Biochemist: An exposed phenylalanine sits among methionines and isoleucines on our target, the nascent polypeptide-associated complex protein from Candidatus Marsarchaeota.

The target sequence is: MGIKIRESDLKKIMRQIGISSQETIEAEEVVIIGKQKKIHIKEPNVFKIVMQGQTLYQIIGGVEIEENTMIVNVNQDDVNFIASQAGVSEEIAKKVLMEEKGDVAKALIRLKGKSV

The starting nanobody is: QVQLQESGGGLVQAGGSLRLSCAASGSISSILAMGWYRQAPGKEREFVATILRGGLTNYADSVKGRFTISRDNAKNTVYLQMNSLKPEDTAVYYCAVLRPSYGGEPEFYMYWGQGTQVTVSS

Co-folded model of the target and the binder:
Amino acid sequence: MGIKIRESDLKKIMRQIGISSQETIEAEEVVIIGKQKKIHIKEPNVFKIVMQGQTLYQIIGGVEIEENTMIVNVNQDDVNFIASQAGVSEEIAKKVLMEEKGDVAKALIRLKGKSV
Amino acid sequence: QVQLQESGGGLVQAGGSLRLSCAASGSISSILAMGWYRQAPGKEREFVATILRGGLTNYADSVKGRFTISRDNAKNTVYLQMNSLKPEDTAVYYCAVLRPSYGGEPEFYMYWGQGTQVTVSS
Repeated sequence: MGIKIRESDLKKIMRQIGISSQETIEAEEVVIIGKQKKIHIKEPNVFKIVMQGQTLYQIIGGVEIEENTMIVNVNQDDVNFIASQAGVSEEIAKKVLMEEKGDVAKALIRLKGKSV
Repeated sequence: QVQLQESGGGLVQAGGSLRLSCAASGSISSILAMGWYRQAPGKEREFVATILRGGLTNYADSVKGRFTISRDNAKNTVYLQMNSLKPEDTAVYYCAVLRPSYGGEPEFYMYWGQGTQVTVSS
């Protein structure tokens, strides 16, 4: 049988065990964006815990939905550079840069080598 | 619920060593921290050591450098290696588990073992 910790004692116990703060995050969804997949956790219980020099998010419960996708964030300066150098629209430069996983050199080579 | 079983207590001469074990069972997937408290006769229960889910450890000043807490995740077991024992380390040692409750407002629960006696003779 567990013993509920009273709020008046909670700060003392948290300091003893090395937790400097904790917080419940009101979340409707947690999204984990990985290199090969995207995970959606609906209606989770999320706790933010700060320990000396570290932050931990504990995600408990919820309904997990997995989505296989590759998401690559690209730098707009790189997109502009590629578009300018290859003589293509920013839309085309961005698409190719995302397909090359943010590799400017590969994207540029592909775009310049695509003529004819 | 969480059930805790301590072992490894006993009688040892000053300067000696003991290793305590605590196995956790039941609703263990949400345990935030495991650790040890101790209570000497006529005194209040006091904090000794803890290990957090992420592996971070913390110790009472009186045991720092002499005691080491560790965890075997496969067995859900926490250990307390006690070296350079002193007569003032004599106490009943309690395994403790901190577990949050899920729901609207966060609540925290402490689970206690039955205790294991450590006696350090001079």

Structural biologist: Every structure and binding outcome here is predicted, not measured. Numbering runs sequentially along each chain, without an antibody scheme.

Biochemist: In the binder's CDR3, P106 rests on target T24. Is the predicted effect of P106V on affinity positive, negative or null?

Structural biologist: Essentially null, so proline stays. Valine keeps T24 and reaches target F47, but extra contact brings no evident gain.

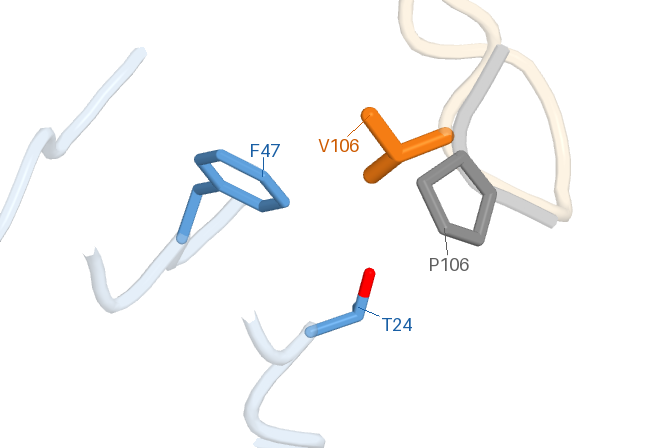
P106V beside target T24 and F47, with the old side chain gray, the new one orange and target residues blue. Dashes in these pictures mark polar contacts in a single prediction; the text counts only contacts that most of the models share.

Biochemist: Binder S30 touches target I60, and L98 touches target M14 and I17. Does S30R with L98Q give the target a stronger predicted partner?

Structural biologist: No, a weaker one, with no reliable pose. Polar glutamine may suit that greasy helix poorly, though arginine could also be responsible.

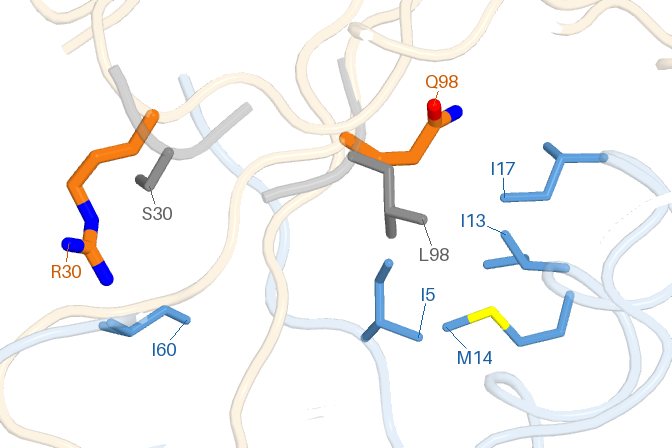
S30R and L98Q with target M14, I17 and I60.

Biochemist: In CDR2, L56 lies against target M51. Tag the L56I prediction: better, worse or tie.

Structural biologist: Tie, so leucine stays. Isoleucine keeps M51 and adds target Q52 and Q54; either hydrophobe seems adequate.

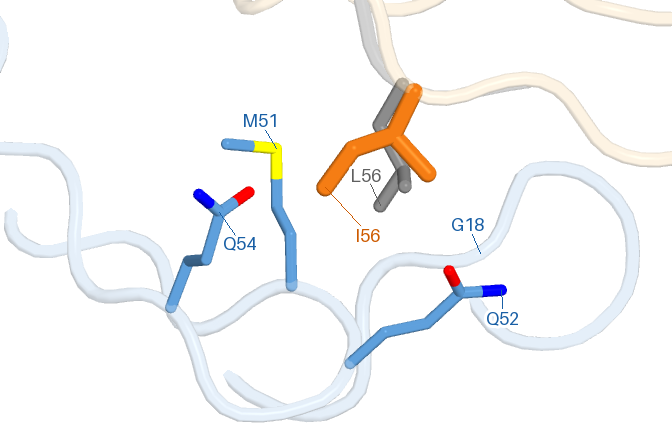
L56I near target M51, Q52 and Q54.

Biochemist: In CDR1, L32 contacts target I49. True or false: L32Y is expected to favor binding.

Structural biologist: True, and it joins the parent sequence. Tyrosine trades I49 for target M14, I19, F47 and I60, and hydrogen bonds to Q22. Its ring probably bridges helix and sheet while its hydroxyl finds a polar partner. Neighboring contacts shift too, with binder T57 gaining a backbone hydrogen bond to target Q52.

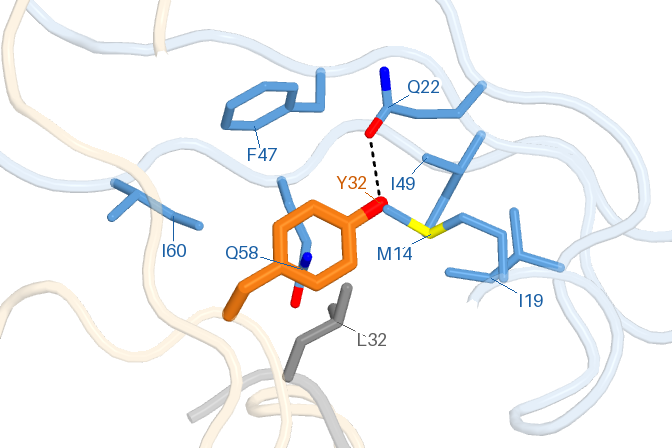
L32Y among target M14, I19, Q22, F47, I49 and I60.

Biochemist: Binder A33 grazes target I17. F108 lies against target L10, M14 and F47, its backbone bonded to that of I5. Is modelled binding better with A33P and F108V?

Structural biologist: No, far worse, without a dependable pose. Valine may underfill the hydrophobic patch, or proline may distort the backbone beside binder Y32.

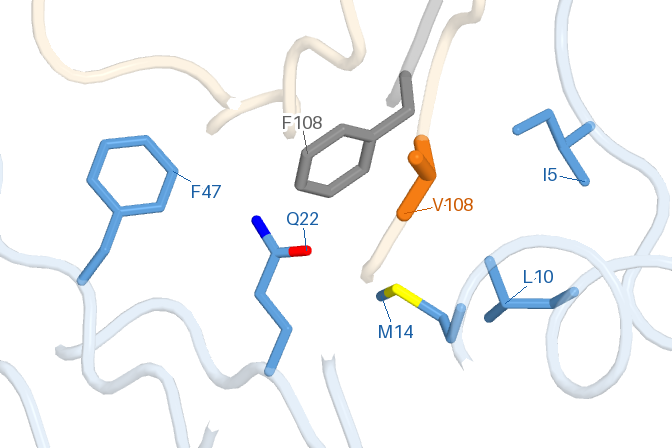
F108V with target I5, L10, M14 and F47.

Biochemist: From those same F108 contacts, is the computed effect of F108W positive, negative or null?

Structural biologist: About null, so phenylalanine stays. Tryptophan keeps them and adds packing against target I5 and Q22, while three other CDR3 contacts disappear. The larger ring seems to fit at its neighbors' expense.

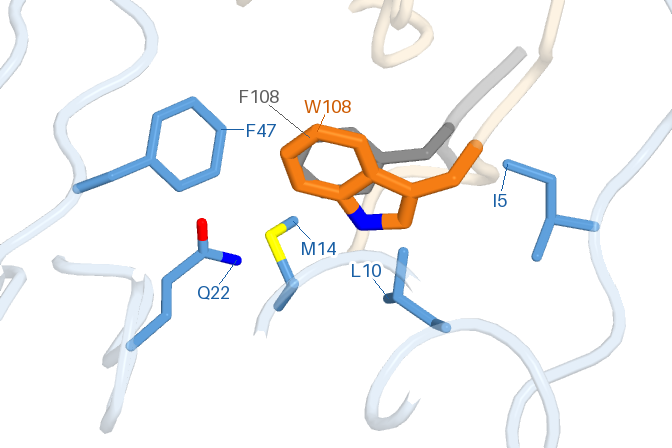
F108W among target I5, L10, M14, Q22 and F47.

Biochemist: Binder T50 touches target I17, and E107 forms a salt bridge with target K4. Do T50R and E107F make a stronger predicted partner?

Structural biologist: No, a far weaker one that cannot be placed confidently. Phenylalanine cannot form the salt bridge, and arginine may crowd I17; either could matter.

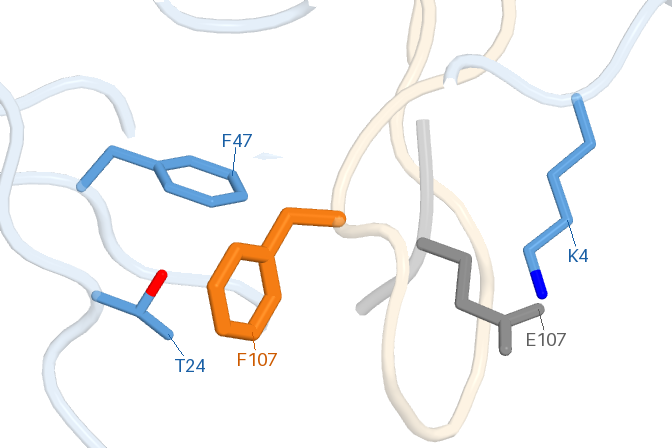
E107F laid onto the parent sequence's pose, near target K4, T24 and F47.

Biochemist: Binder Y32 contacts target M14, I19, Q22, F47 and I60, while Y102 skims target E43, N45 and G62. How would you tag the prediction for Y32G with Y102A?

Structural biologist: Far worse, with no trustworthy pose. Losing the well-packed Y32 ring is the likelier cause, but this variant does not isolate it.

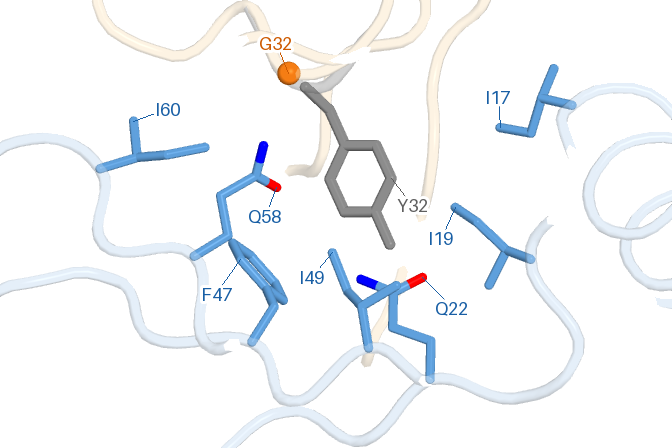
Y32G with target I19, Q22, F47 and I60.

Biochemist: In CDR3, P100 sits on target F47 and I60. True or false: P100V is predicted to favor binding.

Structural biologist: True, and it is carried forward. Valine touches the same two residues, so the contacts do not explain the gain. Its branched shape or freer backbone may fit better.

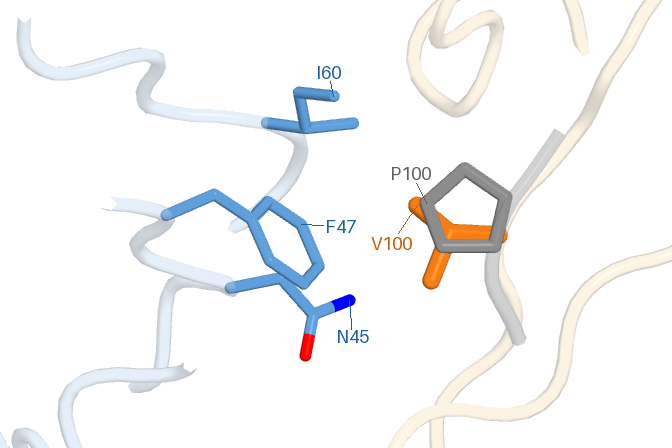
P100V beside target N45, F47 and I60.

Biochemist: Binder F108 now nestles against target I5, L10, M14 and F47. Is computed binding better with F108R?

Structural biologist: No, far worse, and no convincing pose emerges. Burying a charge among those nonpolar side chains is probably costly.

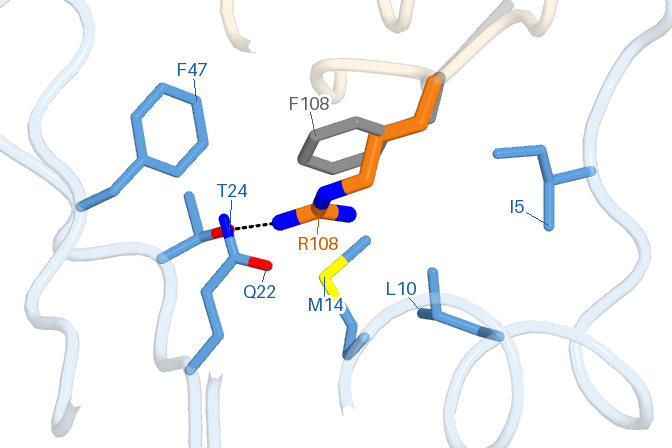
F108R with target I5, L10, M14 and F47.

Biochemist: Binder S30 now only brushes target I60. What is the predicted effect of S30Y on affinity?

Structural biologist: Roughly null, so serine stays. Tyrosine lies against target I60 and G61, perhaps too peripherally to matter.

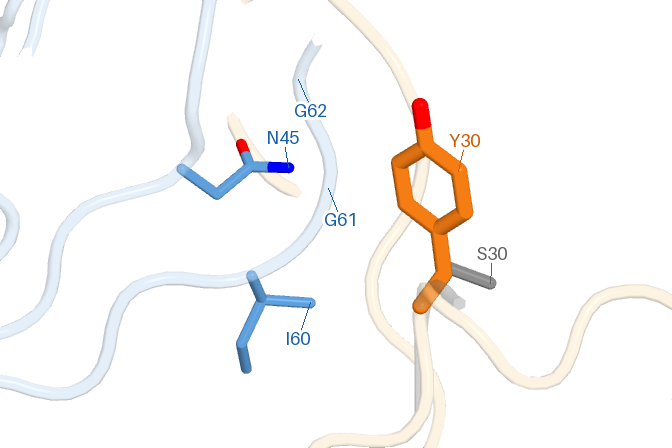
S30Y near target I60 and G61.

Biochemist: Binder E107 pairs with target K4, and F108 covers its hydrophobic patch. Do E107D and F108G give a stronger modelled partner?

Structural biologist: No, a far weaker one, its pose uncertain. Glycine removes the ring and may loosen the backbone, while the shorter aspartate might reach K4 less easily.

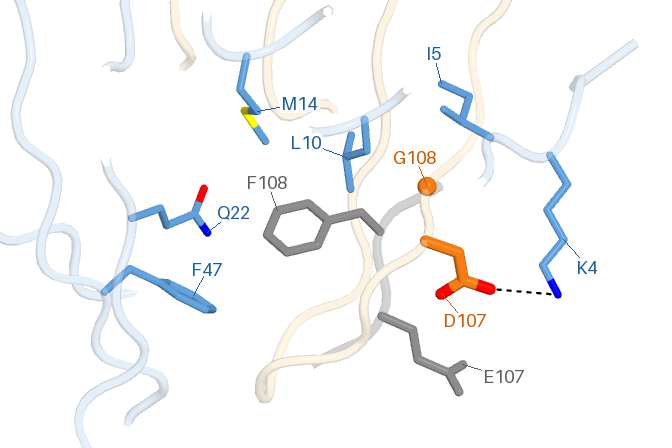
E107D and F108G with target K4, I5, L10, M14 and F47.

Biochemist: Binder T57 makes a backbone hydrogen bond to target Q52, and Y102 grazes target E43, N45, G61 and G62. Tag the prediction for T57S with Y102R.

Structural biologist: Better, and both enter the parent sequence. Serine keeps the bond, and arginine only skims N45 and G62. Elsewhere, binder A33 and L52 gain packing on target I17 as binder F47 loses it, and binder Y37 settles against target Q16. The benefit may be indirect, and neither substitution can be credited alone.

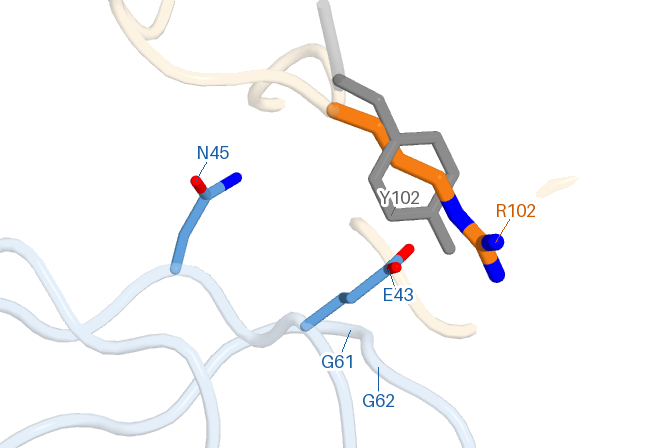
Y102R near target E43, N45, G61 and G62.

Biochemist: Binder F108 still contacts target I5, L10, M14 and F47. True or false: F108L is expected to favor binding.

Structural biologist: False; it is expected to disfavor binding. Leucine keeps the backbone bond and packing with I5 but loses the other three. Hydrophobicity without a ring's reach appears insufficient.

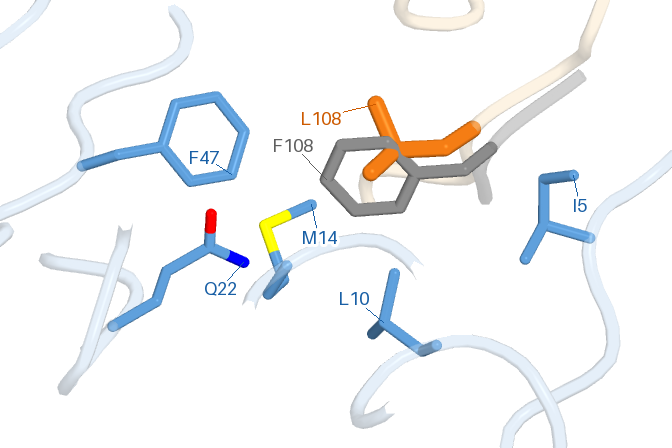
F108L with target I5, L10, M14 and F47.

Biochemist: Binder V100 rests on target F47 and I60. Is predicted binding better with the reversion V100P?

Structural biologist: No, worse. Proline keeps F47 but now misses I60, and binder A33 loses target I17. Valine again seems the better fit against the sheet.

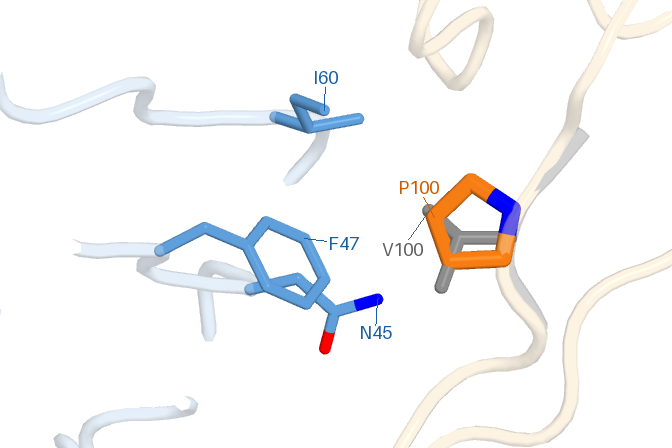
V100P beside target N45, F47 and I60.

Biochemist: With binder V100 on that same pair and F108 on its hydrophobic patch, is the computed effect of V100T with F108Y positive, negative or null?

Structural biologist: Negative. Threonine loses target I60, while tyrosine loses target F47 and hydrogen bonds to Q22. New backbone hydrogen bonds elsewhere do not compensate. Either hydroxyl may be costly in these nonpolar surroundings.

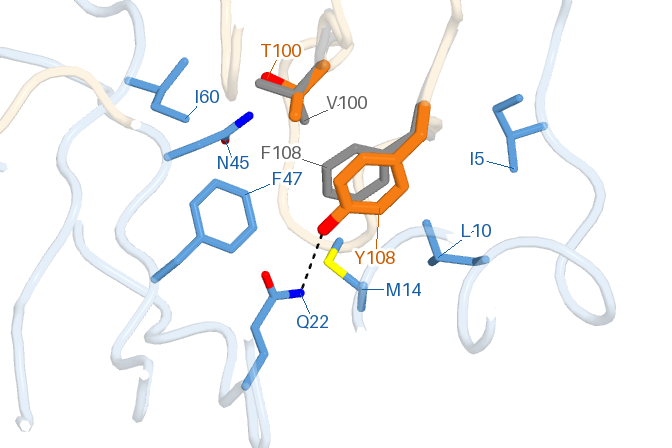
V100T and F108Y among target M14, Q22, F47 and I60.

Biochemist: Binder Y109 lies along target I3 and K4. Does Y109L give the target a stronger predicted partner?

Structural biologist: No, a weaker one. Leucine touches target G2 instead. Binder A33 and L52 also lose target I17, and binder S29 loses its backbone bond to target G61. The ring may help hold the target's N-terminal segment against CDR3.

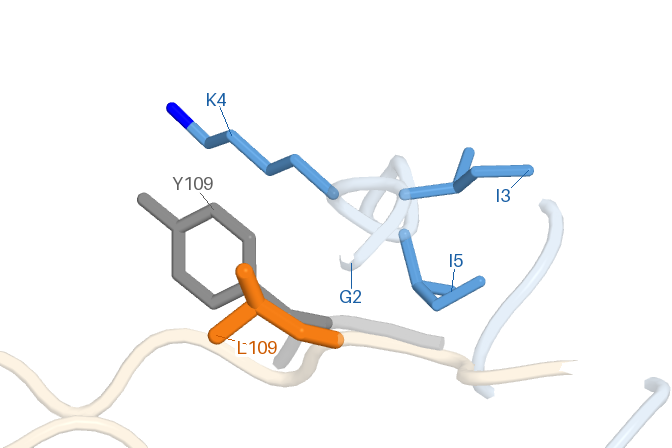
Y109L beside target G2, I3, K4 and I5.

Biochemist: Which design is best overall?

Structural biologist: The one carrying L32Y, T57S, P100V and Y102R. It is predicted to bind far better than the start, with a confidently modelled interface.

Its sequence is: QVQLQESGGGLVQAGGSLRLSCAASGSISSIYAMGWYRQAPGKEREFVATILRGGLSNYADSVKGRFTISRDNAKNTVYLQMNSLKPEDTAVYYCAVLRVSRGGEPEFYMYWGQGTQVTVSS

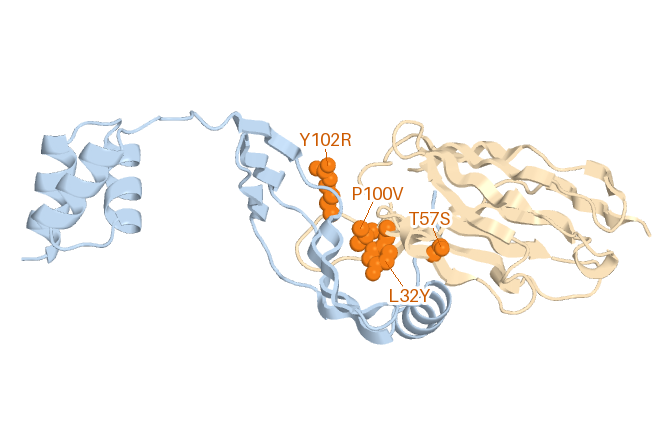
The final complex, with the target pale blue, the binder pale orange and side chains that differ from the start as orange spheres.

Biochemist: So what does this target want from a binder?

Structural biologist: The predictions favor covering the hydrophobic surface around target M14, F47 and I60. On the binder, that means tyrosine at 32, with its hydroxyl reaching target Q22, valine at 100, and phenylalanine or tryptophan at 108.

They also favor holding the target's N-terminal segment: binder F108 and M110 pair backbones with target I5 and I3, the Y109 ring lies alongside, and E107 meets target K4, though that salt bridge is never tested alone. Binder Y37, T50, L52 and N58 gather around target Q16 and I17, and binder S57 and R102 are favored as a pair.

They disfavor a positive charge or a smaller side chain at binder position 108, proline at 100 and leucine at 109. Extra contacts from positions 30, 56 and 106 bring no clear predicted gain.